How does a binder grip greasy helices while also satisfying the charged loop beside them? This site on human G2/M phase-specific E3 ubiquitin-protein ligase (G2E3) mixes hydrophobic side chains with acidic ones and exposed backbone, and polar groups are costly to bury without a partner.

Target sequence: IWNSALDAFRNRNFNPSYAIEVAYVIENDNFGSEHPGSKQEFLSLLMQHLENSSLFEGSLSKNLSLNSQALKENLYYEAGKMLAISLVHGGPSPGFFSKTLFNCLVYGPENTQPILDDVSDFDVAQIIIRINTATTVADLKSIINECYNYLELIGCLRLITTLSDKYMLVKDILGYHVIQRVHTPFESFKQGLKTLGVLEKIQAYPEAFCSILCHKPESLSAKILSELFTVHTLPDVKALGFWNSYLQAVEDGKSTTTMEDILIFATGCSSIPPAGFKPTPSIECLHVDFPVGNKCNNCLAIPITNTYKEFQENMDFTIRNTLRLEKE

Starting nanobody (VHH): EVQLVESGGGLVKPGGSLRLSCAASGFTFSDYAAAWFRQAPGKEREFVSAITQVGKYIYADSVKGRFTISRDNAKNSLYLQMNSLRAEDTAVYYCAASPDLPFDWLTPSEYDYWGQGTLVTVSS

All structures and binding outcomes here came from computation, not experiment. Residues are numbered sequentially along each chain, not by an antibody scheme.

## Variant 1: methionine at 105

In the binder's CDR3, p.Trp105Met ranked far lower than the start. Tryptophan had rested against target Leu116, Ile129 and Asn132 and hydrogen-bonded to Thr133. Methionine offers neither a broad ring nor a side-chain donor, which may be why the nanobody could no longer be placed reliably.

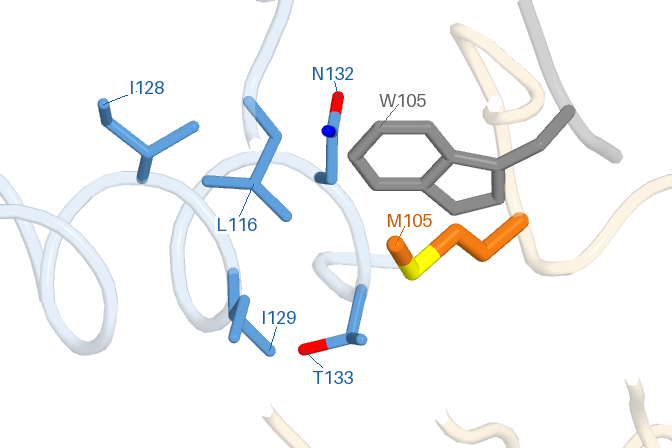
Binder p.Trp105Met with target Leu116, Ile129, Asn132 and Thr133, showing the old side chain in gray, the new in orange and target residues in blue. Each close-up shows one of several predicted models, with close polar atoms joined by dashes; only those that persist from model to model count as bonds in the text.

## Variant 2: serine at 52

The CDR2 substitution p.Thr52Ser was predicted to be very harmful. Threonine had both touched and hydrogen-bonded to target Asp117, whereas the serine variant had no dependable pose. Serine keeps the hydroxyl, so the missing methyl group may have supplied packing or held that hydroxyl in position.

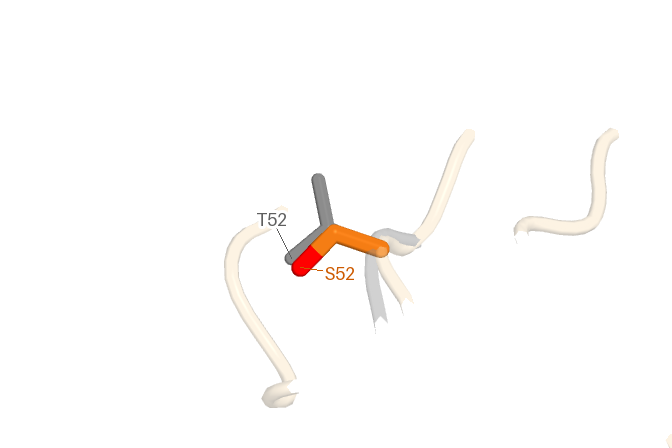
Binder p.Thr52Ser, with the old binder overlaid on the new pose and no target residue near enough to draw.

## Variant 3: tyrosine at 103

Predicted affinity was far lower with p.Phe103Tyr. This CDR3 phenylalanine had nestled against target Tyr167, Val170 and Lys171, its backbone hydrogen-bonding to Asn132. The variant's placement was uncertain, but the added hydroxyl plausibly lacked room or a partner.

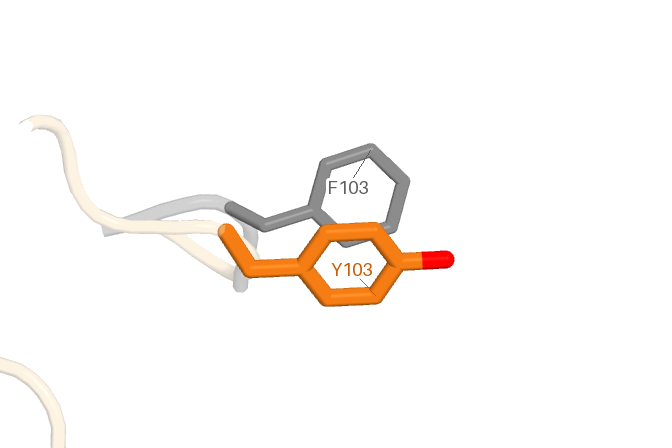
Binder p.Phe103Tyr, with the old binder superimposed on the new pose and no target residue within drawing range.

## Variant 4: glycine at 54, phenylalanine at 56

Together, p.Val54Gly and p.Lys56Phe in CDR2 were expected to hurt, leaving the start as the current lead. Valine had touched target Leu60 and Asp117. Lysine had lain against target Leu116 and Ala125, forming a salt bridge with Asp117 and a hydrogen bond to the Val119 backbone. Neither new side chain can make such polar links, and no convincing pose emerged, though the blame could not be divided.

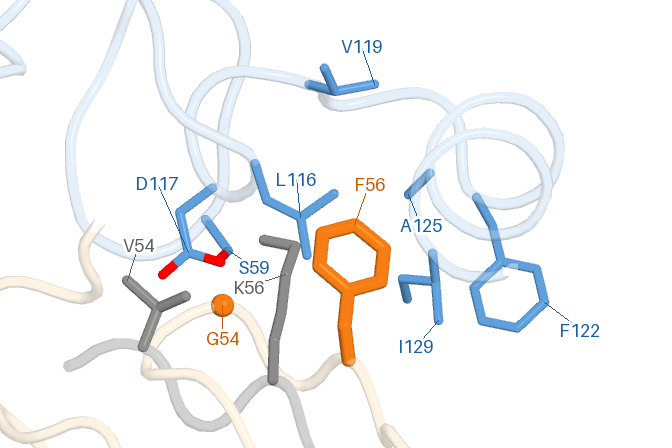
Binder p.Val54Gly and p.Lys56Phe with target Leu116, Asp117, Val119, Phe122 and Ala125.

## Variant 5: serine at 54, tyrosine at 56

Together, p.Val54Ser and p.Lys56Tyr were expected to help, and this variant became the current lead. Serine exchanged valine's packing for side-chain and backbone hydrogen bonds to target Asp117. Tyrosine gave up the salt bridge, but kept lysine's other contacts, including the bond to target Val119, and also reached Phe122. Comparison with the glycine and phenylalanine pair suggests that hydroxyls mattered, although neither substitution was tested alone.

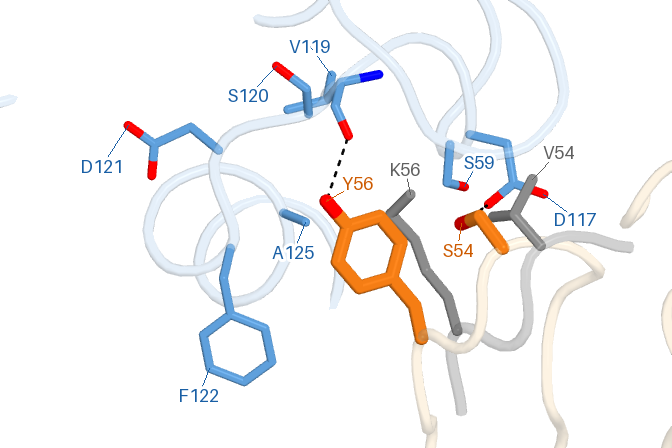
Binder p.Val54Ser and p.Lys56Tyr with target Asp117, Val119, Phe122 and Ala125.

## Variant 6: phenylalanine at 105

The modelled interface deteriorated sharply with p.Trp105Phe. Tryptophan's contacts with target Leu116, Ile129, Asn132 and Thr133 gave way to an uncertain pose. Aromatic character alone was apparently insufficient: phenylalanine is smaller and lacks the indole NH.

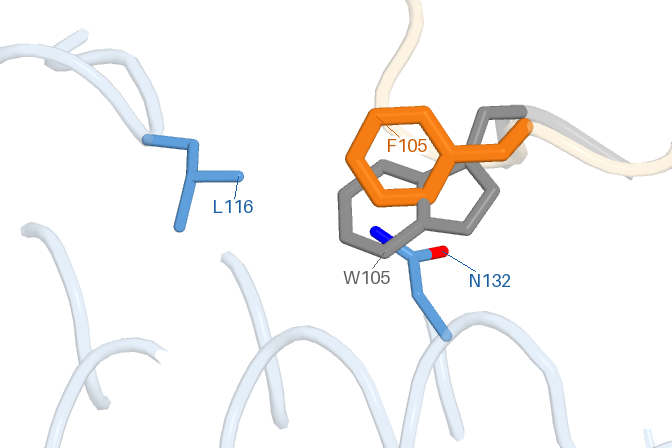
Binder p.Trp105Phe with target Leu116 and Asn132, the old binder overlaid on the new pose.

## Variant 7: histidine at 53

In CDR2, p.Gln53His ranked far lower than the current lead. Histidine still touched target Leu60, but the position's backbone hydrogen bond to target Asp117 disappeared. Binder Thr52, Tyr56 and Asp100 also lost packing against target Asp117, Leu116 and Ile115, respectively. A new hydrogen bond from binder Asp31 to the backbone of target Glu218 apparently could not compensate.

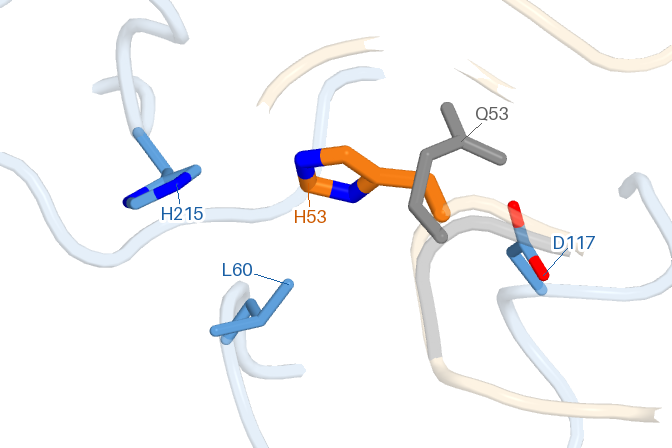
Binder p.Gln53His with target Leu60, Asp117 and His215.

## Variant 8: isoleucine at 56

Predicted affinity was lower with p.Tyr56Ile. Isoleucine retained contact with target Leu116 but lost Phe122, Ala125 and the hydrogen bond to Val119, probably because it is short and nonpolar. Those losses seemed to outweigh the relief of a like-charge approach between binder Asp61 and target Asp139.

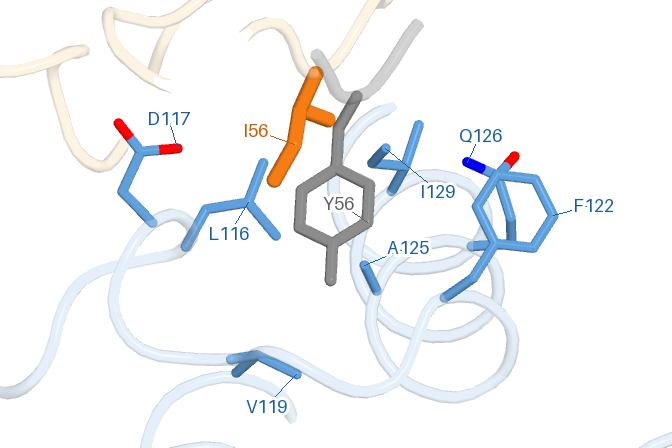
Binder p.Tyr56Ile with target Leu116, Val119, Phe122 and Ala125.

## Variant 9: methionine at 105, on the current lead

Applied alongside binder Ser54 and Tyr56, p.Trp105Met was predicted to be very harmful. As before, no reliable pose replaced tryptophan's packing and its bond to target Thr133. The revised CDR2 did not appear to make the indole dispensable.

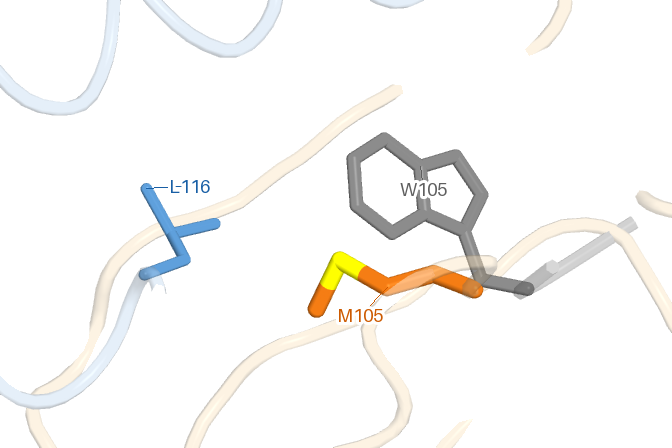
Binder p.Trp105Met with target Leu116, the old binder superimposed on the new pose.

## Variant 10: arginine at 53

The substitution p.Gln53Arg ranked higher and was carried forward. Like glutamine, arginine touched target Leu60 and made a backbone hydrogen bond to Asp117. The only addition was a like-charge approach between binder Asp100 and target Asp117, so the contacts did not explain the gain. A flexible, positive side chain may suit this acidic loop.

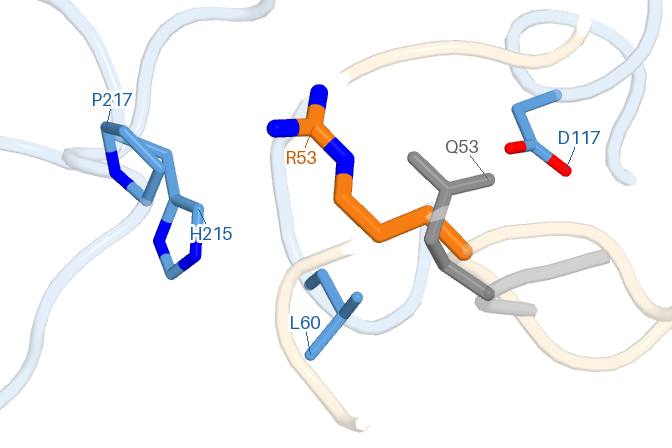
Binder p.Gln53Arg with target Leu60, Asp117, His215 and Pro217.

## Variant 11: asparagine at 52

With p.Thr52Asn, the modelled interface deteriorated badly. Threonine had hydrogen-bonded to target Asp117, while the asparagine variant could not be positioned with confidence. Taken with the serine result, this suggests that threonine's branched shape mattered as well as its polarity.

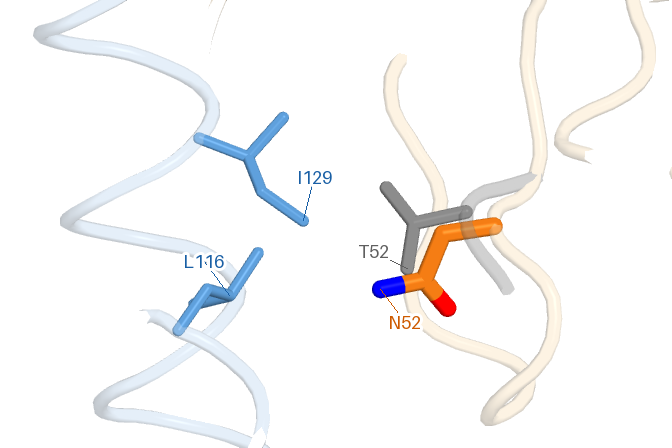
Binder p.Thr52Asn with target Leu116 and Ile129, the old binder overlaid on the new pose.

## Variant 12: threonine at 57

The CDR2 substitution p.Tyr57Thr was predicted to be slightly helpful and joined the current lead. Both side chains only grazed target Ile129. The like-charge approach between binder Asp100 and target Asp117 disappeared, so the small benefit may have been indirect.

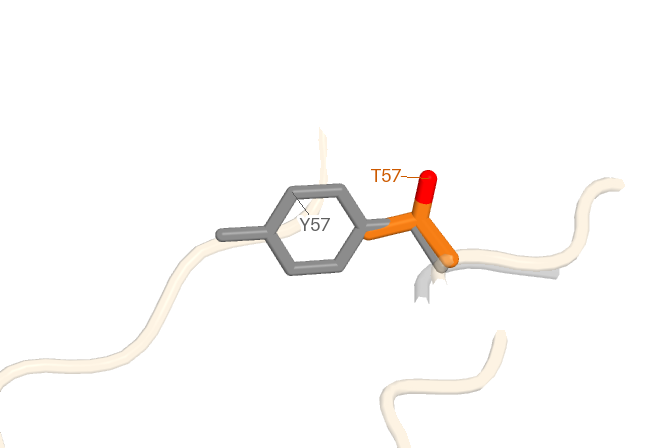
Binder p.Tyr57Thr, with no target residue close enough to show.

## Variant 13: valine at 31, isoleucine at 100

Combining p.Asp31Val in CDR1 with p.Asp100Ile in CDR3 gave far lower predicted affinity. The positions still touched target Pro217 and Ile115, respectively. However, target Asp117 lost its packing with binder Thr52 and Ser54 and its bond to the binder's Arg53 backbone. Either substitution, or both, may have shifted how CDR2 sat.

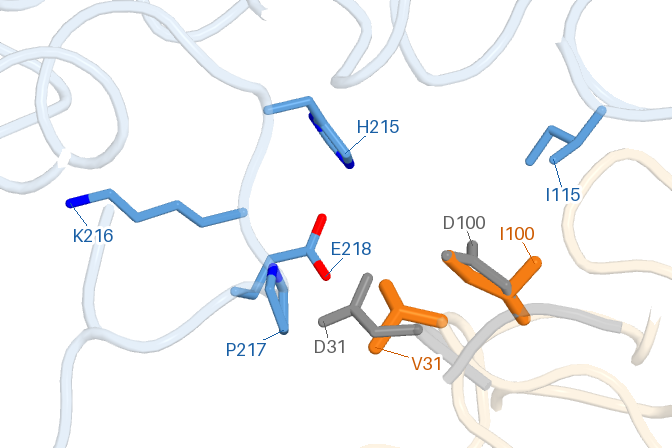
Binder p.Asp31Val and p.Asp100Ile with target Ile115, His215, Lys216, Pro217 and Glu218.

## Variant 14: isoleucine at 105

The substitution p.Trp105Ile was expected to hurt. Isoleucine touched only target Asn132, giving up Leu116, Ile129 and the hydrogen bond to Thr133. A compact hydrophobic side chain seemingly could not span the surface that tryptophan covered.

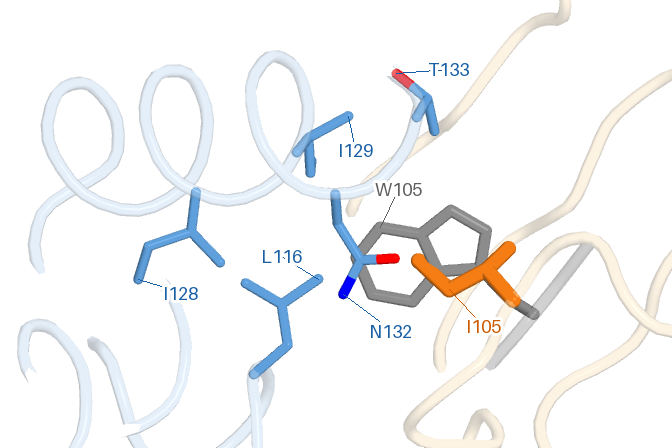
Binder p.Trp105Ile with target Leu116, Ile129, Asn132 and Thr133.

## What this target wants

The best design carried p.Gln53Arg, p.Val54Ser, p.Lys56Tyr and p.Tyr57Thr. It ranked far higher than the start, with a confidently predicted interface.

Final sequence: EVQLVESGGGLVKPGGSLRLSCAASGFTFSDYAAAWFRQAPGKEREFVSAITRSGYTIYADSVKGRFTISRDNAKNSLYLQMNSLRAEDTAVYYCAASPDLPFDWLTPSEYDYWGQGTLVTVSS

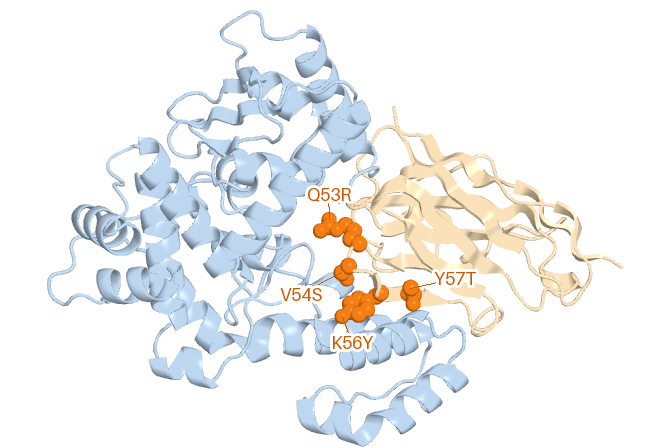
The whole final complex, with the target pale blue, the binder pale orange and side chains that differ from the start as orange spheres.

In CDR2, the predictions favored surrounding target Asp117 with hydrogen bonds from binder Thr52, Ser54 and the Arg53 backbone. They preferred threonine to serine or asparagine at 52, and arginine to glutamine or especially histidine at 53. At 56 they favored tyrosine, which could cover target Leu116, Phe122 and Ala125 while bonding to the Val119 backbone. Threonine at 57 was only a slight preference.

In CDR3, the predictions favored large rings against the target's helices: tryptophan at 105, with its breadth and hydrogen-bond donor, and phenylalanine without an added hydroxyl at 103. They argued against smaller side chains at binder position 105, isoleucine at 56, and making both Asp31 and Asp100 hydrophobic at once.